A nanobody against a Pseudonocardiaceae subtilisin inhibitor domain

The surface covered by this nanobody was a mostly β-strand face of a subtilisin inhibitor domain-containing protein from Pseudonocardiaceae, where threonines and small hydrophobic residues lay among charged side chains. All structures and binding outcomes here are predictions, with no measurements behind them.

Target sequence: MALTRLLTGTLVAGCAVLGLTAAPAAAQSGTLVLPSTLTLTASTGTGAKAVELTCDPVGGNHPNAQTACMELAEASGDPAAMPVRETHRFCPMIYAPIEVRAVGLWRGKPVLFRDTYANSCVRDNKSGSLFKF

Starting nanobody: EVQLVESGGGVVQPGGSLRLSCAASGFAVSGAVLYWYRQAAGIERELIASIFRAGITFYVDSVKGRFTISRDNSENTMYLQMNSLRAEDTGLYYCAADDFIPSTTDVNEYWGQGTLVTVSS

Residues are numbered sequentially along each chain, not by an antibody scheme. At the start, the binder's CDR3 ran along target Ala48 to Val51, while CDR2 reached across Thr37 to Thr39 and over Val103. Each candidate was made from the template, meaning the best design up to that point, and compared with it.

Glu109Phe replaced a CDR3 glutamate that rested against target Ala48. The predicted outcome was a large loss, and the nanobody could not be placed with confidence. An aromatic ring may have been a poor match for the polar target residues nearby, Ser43 and Arg101.

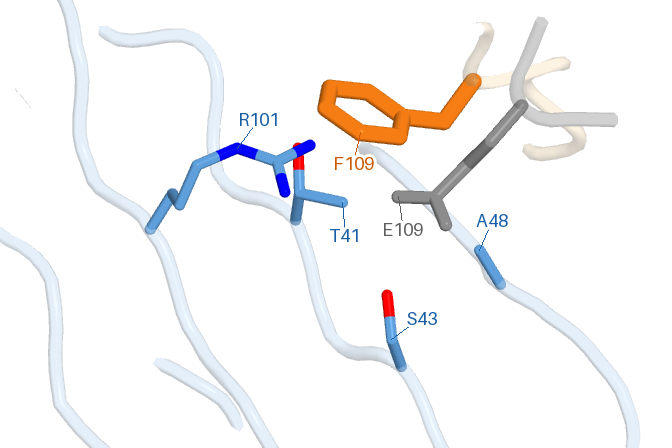
Glu109Phe near target Thr41, Ser43, Ala48 and Arg101, with the old side chain gray, the new one orange and target residues blue. These views use one predicted model apiece and draw its polar contacts as dashes; some don't hold up in repeat predictions, and the text doesn't count them.

Phe100Val shrank a CDR3 side chain that lay on target Ala50. Modelled recognition of the target was much poorer. No reliable complex emerged, perhaps because valine was too short to cover alanine's small methyl group as the ring had.

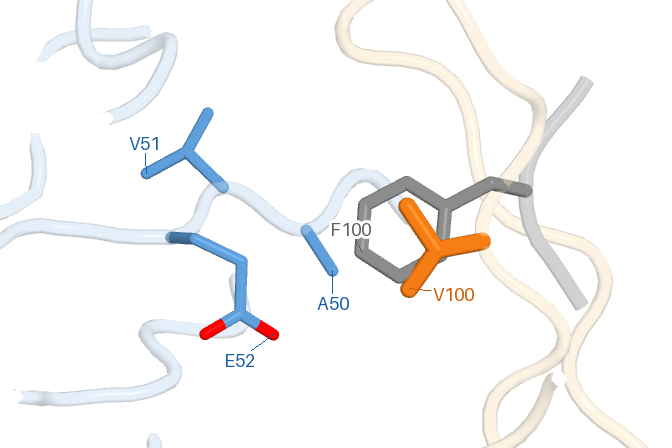
Phe100Val near target Ala50, Val51 and Glu52.

Arg53Met removed the CDR2 charge that formed a salt bridge with target Glu52. This candidate was predicted to be a far worse binder, with no dependable placement. Methionine is also long and flexible, so the missing charge was the likely cause.

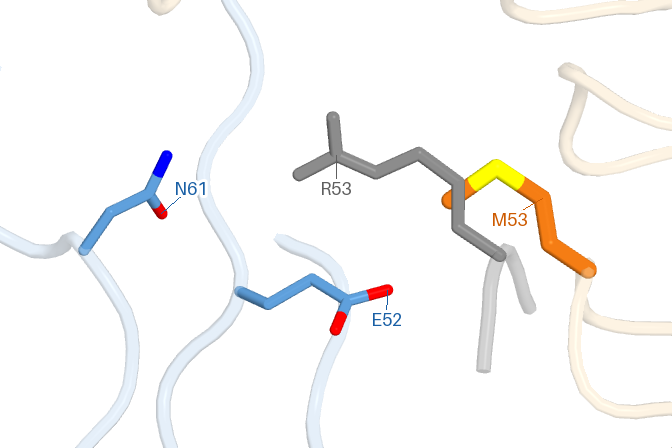
Arg53Met near target Glu52 and Asn61.

Asp98Asn neutralized a CDR3 aspartate that hydrogen-bonded to target Thr41 and paired with Arg101. Predicted affinity improved, and the candidate became the template. The asparagine only grazed Thr41, so the contacts did not explain the gain. Possibly the salt bridge had not repaid the cost of stripping water from a carboxylate.

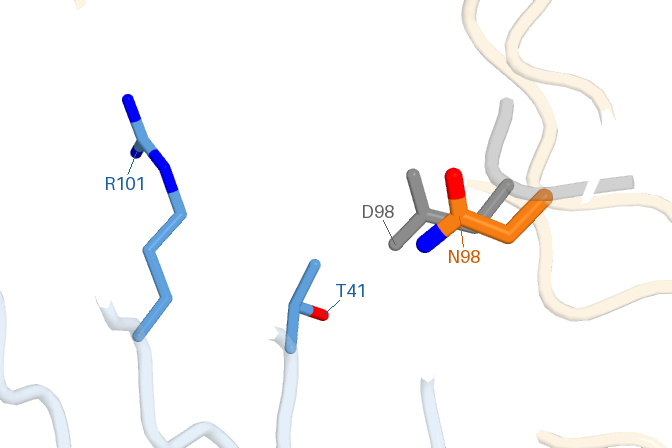
Asp98Asn near target Thr41 and Arg101.

Phe58Ala removed a CDR2 ring that covered target Val103, Gly104, Pro110 and Leu112. The computed result was a large gain, and the edit was carried forward. Alanine touched only Leu112, and the nanobody shifted. Binder Tyr35 came against target Arg101, and framework Tyr37 formed hydrogen bonds with target Glu99 and Arg101, while binder Glu109 left target Ala48. Despite its own contacts, the ring had probably held the binder away from a better fit.

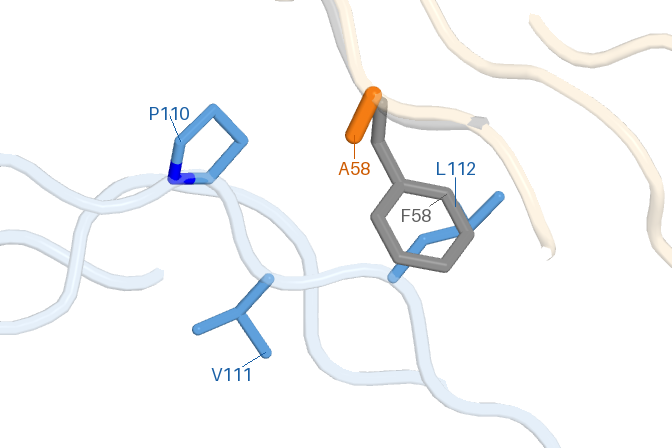
Phe58Ala near target Pro110, Val111 and Leu112, with the old binder laid onto the new pose.

Thr105His enlarged a CDR3 residue that made a backbone hydrogen bond with target Ala50 and leaned on Val51. Recognition was predicted to be much poorer, and the binding mode was uncertain. The imidazole may have fitted badly where the two backbones ran close together.

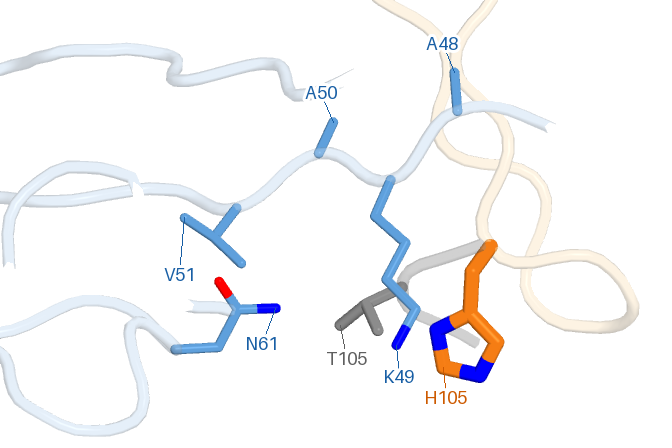
Thr105His beside target Ala48 to Val51 and Asn61.

Ser50Val altered a CDR2 serine in light contact with target Val103 and Leu112. The candidate was expected to bind far worse. Valine settled on Val103, and binder Leu47, Phe52 and Ala58 gained contacts with target Val103, Leu38 and Leu105, respectively. However, binder Tyr35 and Tyr37 lost their hold on target Arg101, and Tyr37 its bond to Glu99. The added hydrophobic contact apparently could not replace those interactions.

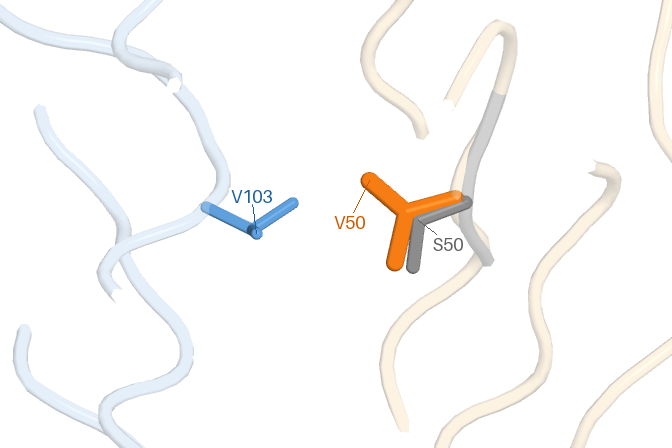
Ser50Val near target Val103, with the old binder laid onto the new pose.

Val33Lys put a long, charged side chain in CDR1, where valine had brushed target Thr39 and Val103. Predicted affinity was severely compromised, and no convincing arrangement was found. Lysine probably lacked room, or carried its charge into a partly nonpolar site.

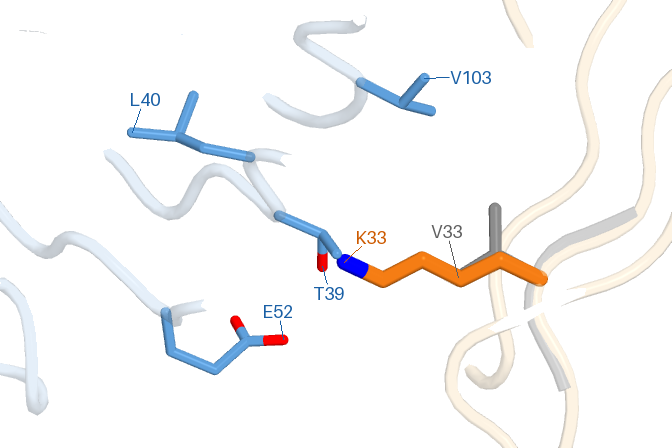
Val33Lys laid onto the earlier pose, near target Thr39, Leu40, Glu52 and Val103.

Thr105Glu placed an acid at the CDR3 position paired with target Ala50 and touching Val51. The modelled outcome was a large loss, with the complex poorly defined. Target Lys49 offered a positive charge nearby, but that seemingly did not make up for losing threonine's compact shape.

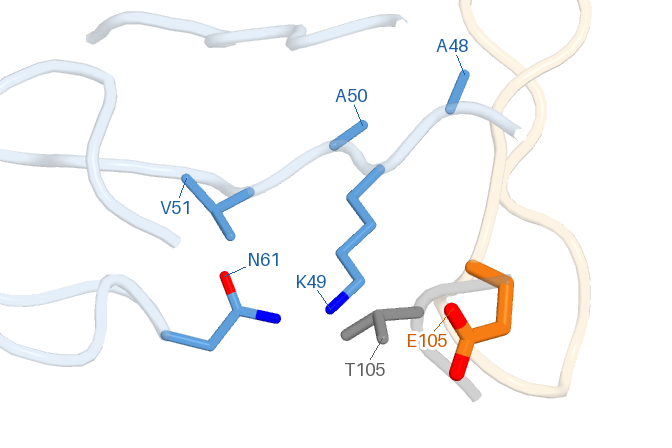
Thr105Glu beside target Ala48 to Val51 and Asn61.

Tyr35His put a smaller ring at the CDR1 position resting on target Arg101. Computed recognition was much poorer, and the nanobody had no trustworthy position. Histidine may have offered too little surface to the arginine.

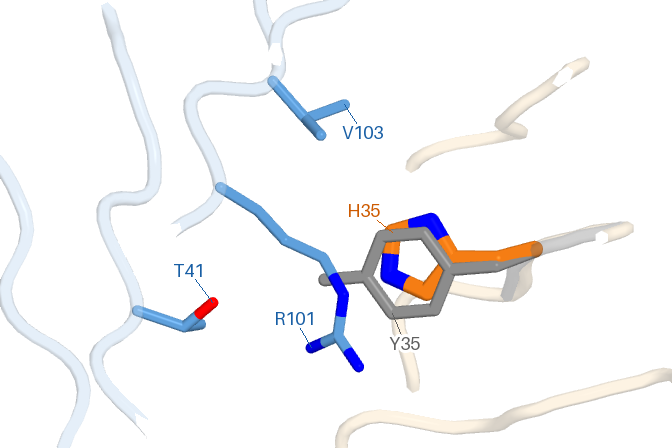
Tyr35His laid onto the earlier pose, near target Thr41, Arg101 and Val103.

Thr105Val exchanged a hydroxyl for a methyl in the residue lying along target Ala50 and Val51. It was predicted to be a far worse binder and could not be placed reliably. Since valine nearly matches threonine in shape, size alone could not explain the losses at this position. A small, polar side chain seemed necessary, although the hydrogen bond seen with the target involved only backbone atoms.

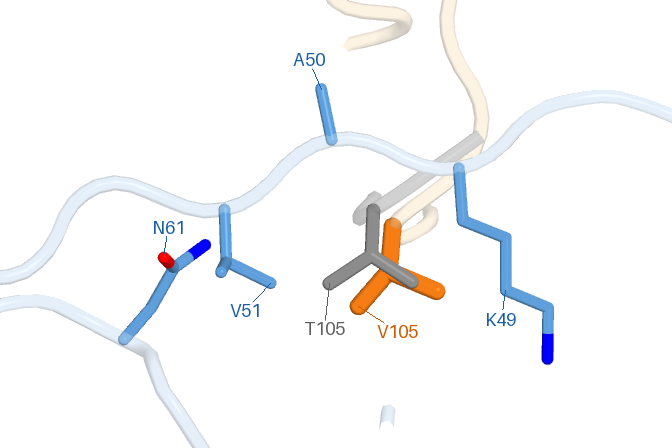
Thr105Val beside target Lys49, Ala50, Val51 and Asn61.

Ala58Ser added a hydroxyl to the CDR2 methyl that touched target Leu112. Expected affinity fell sharply, leaving no clear binding mode. A polar group probably suited the leucine surface poorly, though the effect was large for so small an edit.

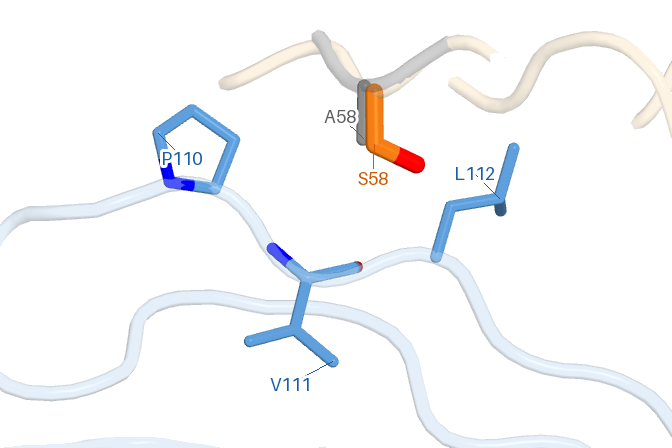
Ala58Ser laid onto the earlier pose, near target Pro110, Val111 and Leu112.

Asn98Tyr enlarged the CDR3 asparagine, which in this template hydrogen-bonded to target Arg101. The predicted result was a large loss. Tyrosine also bonded to Arg101 and reached target Thr39 and Val103, but the nanobody sat differently. Its bulk may have displaced the binder from a better overall fit.

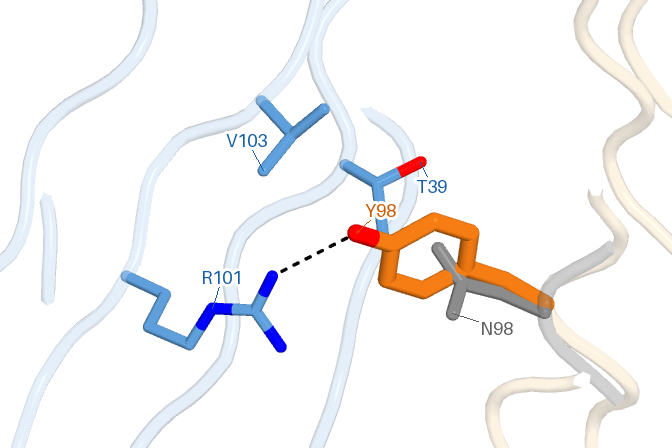
Asn98Tyr near target Thr39, Arg101 and Val103, with the old binder laid onto the new pose.

Tyr35Ser removed the CDR1 ring that lay against target Arg101. Modelled recognition was much poorer, without a credible complex. Together with the histidine variant, this suggested that the arginine needed a broad aromatic face, which a hydroxyl alone could not supply.

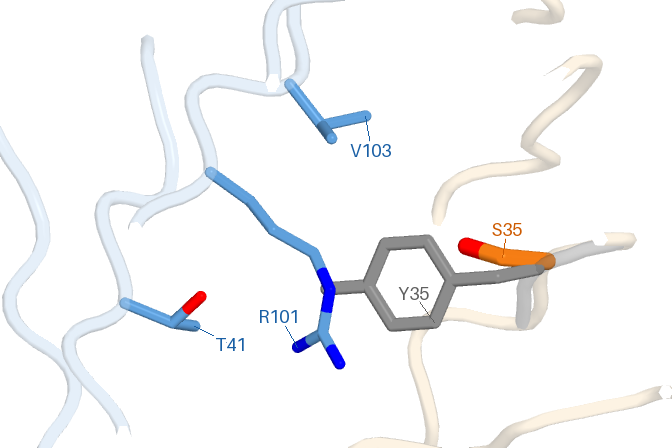
Tyr35Ser laid onto the earlier pose, near target Thr41, Arg101 and Val103.

Val107Asp charged a CDR3 residue that shared a backbone hydrogen bond with target Ala48 and lay across Ala48 to Ala50. The candidate was computed to bind far worse, and its placement was unresolved. Aspartate favors strand geometry less than valine and covers alanines poorly, either of which could have disrupted the pairing.

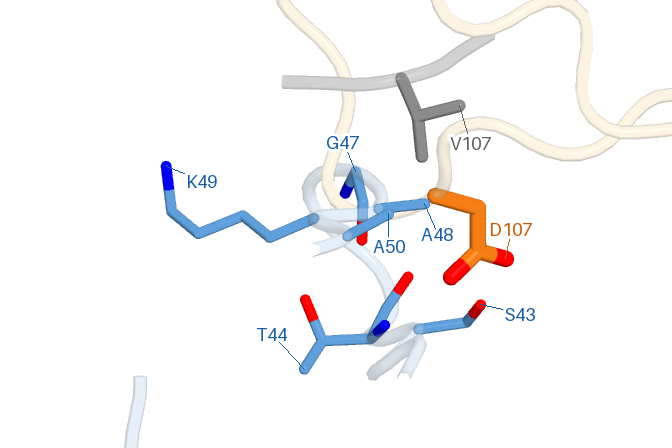
Val107Asp laid onto the earlier pose, near target Ser43, Thr44 and Gly47 to Ala50.

Phe52Thr replaced a CDR2 ring on target Val103 with a small, branched side chain. Predicted affinity improved, and this candidate became the template. Threonine kept the Val103 contact, binder Val33 closed onto target Thr39, and binder Ile56 met target Gly104. Framework Glu44 lost its salt bridge with target Arg114. The smaller residue probably let the neighboring loops settle closer.

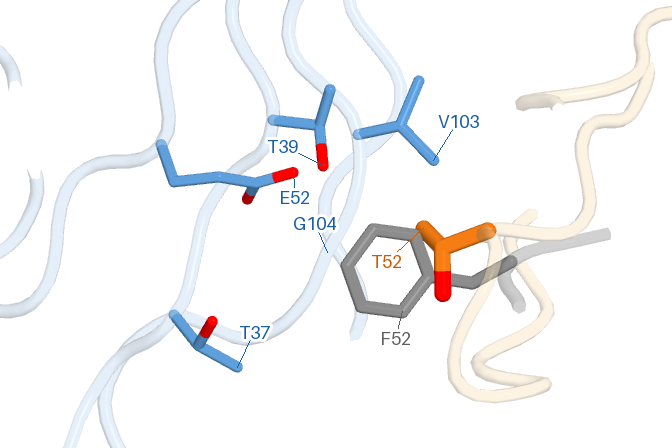
Phe52Thr near target Thr37, Thr39, Glu52, Val103 and Gly104.

Glu109His replaced the CDR3 glutamate, which by then hydrogen-bonded to target Ser43 and formed a salt bridge with Arg101. The computed outcome was a large loss. Histidine made no consistent contact with the target, and the nanobody took a different pose. As with phenylalanine, losing the carboxylate was a plausible cause.

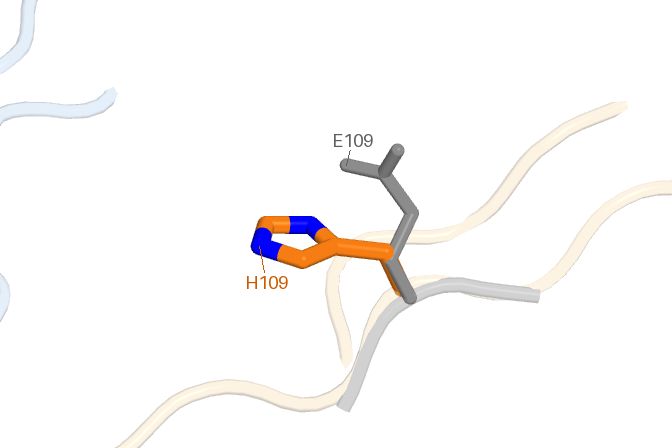
Glu109His with the old binder laid onto the new pose and no target residue close enough to draw.

The best design overall was Phe52Thr/Phe58Ala/Asp98Asn. It was predicted to bind far better than the starting nanobody, and its interface was modelled with confidence.

Final sequence: EVQLVESGGGVVQPGGSLRLSCAASGFAVSGAVLYWYRQAAGIERELIASITRAGITAYVDSVKGRFTISRDNSENTMYLQMNSLRAEDTGLYYCAANDFIPSTTDVNEYWGQGTLVTVSS

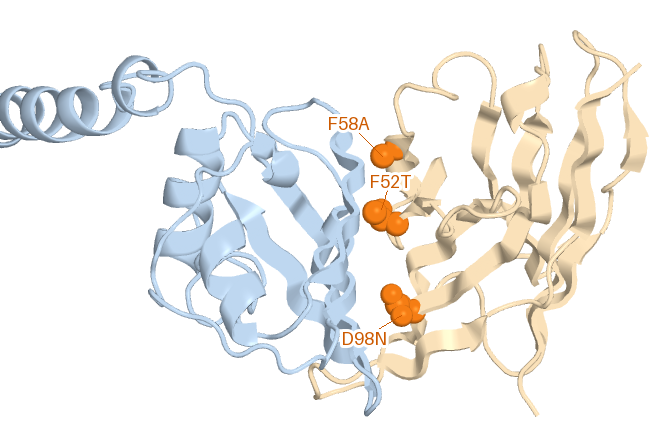
The whole final complex, with the target pale blue, the binder pale orange and the side chains that differ from the start as orange spheres.

Taken together, the predictions favored a CDR3 that paired backbone to backbone with target Ala48 and Ala50, using a small, polar threonine at binder position 105 and a hydrophobic valine at 107, with the ring of Phe100 covering target Thr39 and Ala50. They also favored surrounding target Arg101 with the binder's aromatic Tyr35, hydrogen-bonding Tyr37, neutral Asn98 and acidic Glu109, and keeping binder Arg53 opposite target Glu52. Binder Asp106 paired with target Lys49, but like Tyr37 it was never edited, so its importance rested on contacts alone.

Over target Val103 and Leu112, the predictions preferred small binder side chains: serine at 50, threonine at 52 and nonpolar alanine at 58. They disfavored added bulk at 50 or 98, lysine at 33, aspartate at 107, and smaller replacements for the rings at 35 and 100. Extra hydrophobic contact was no guide to better predicted binding when it came at the cost of the tyrosine contacts around target Arg101.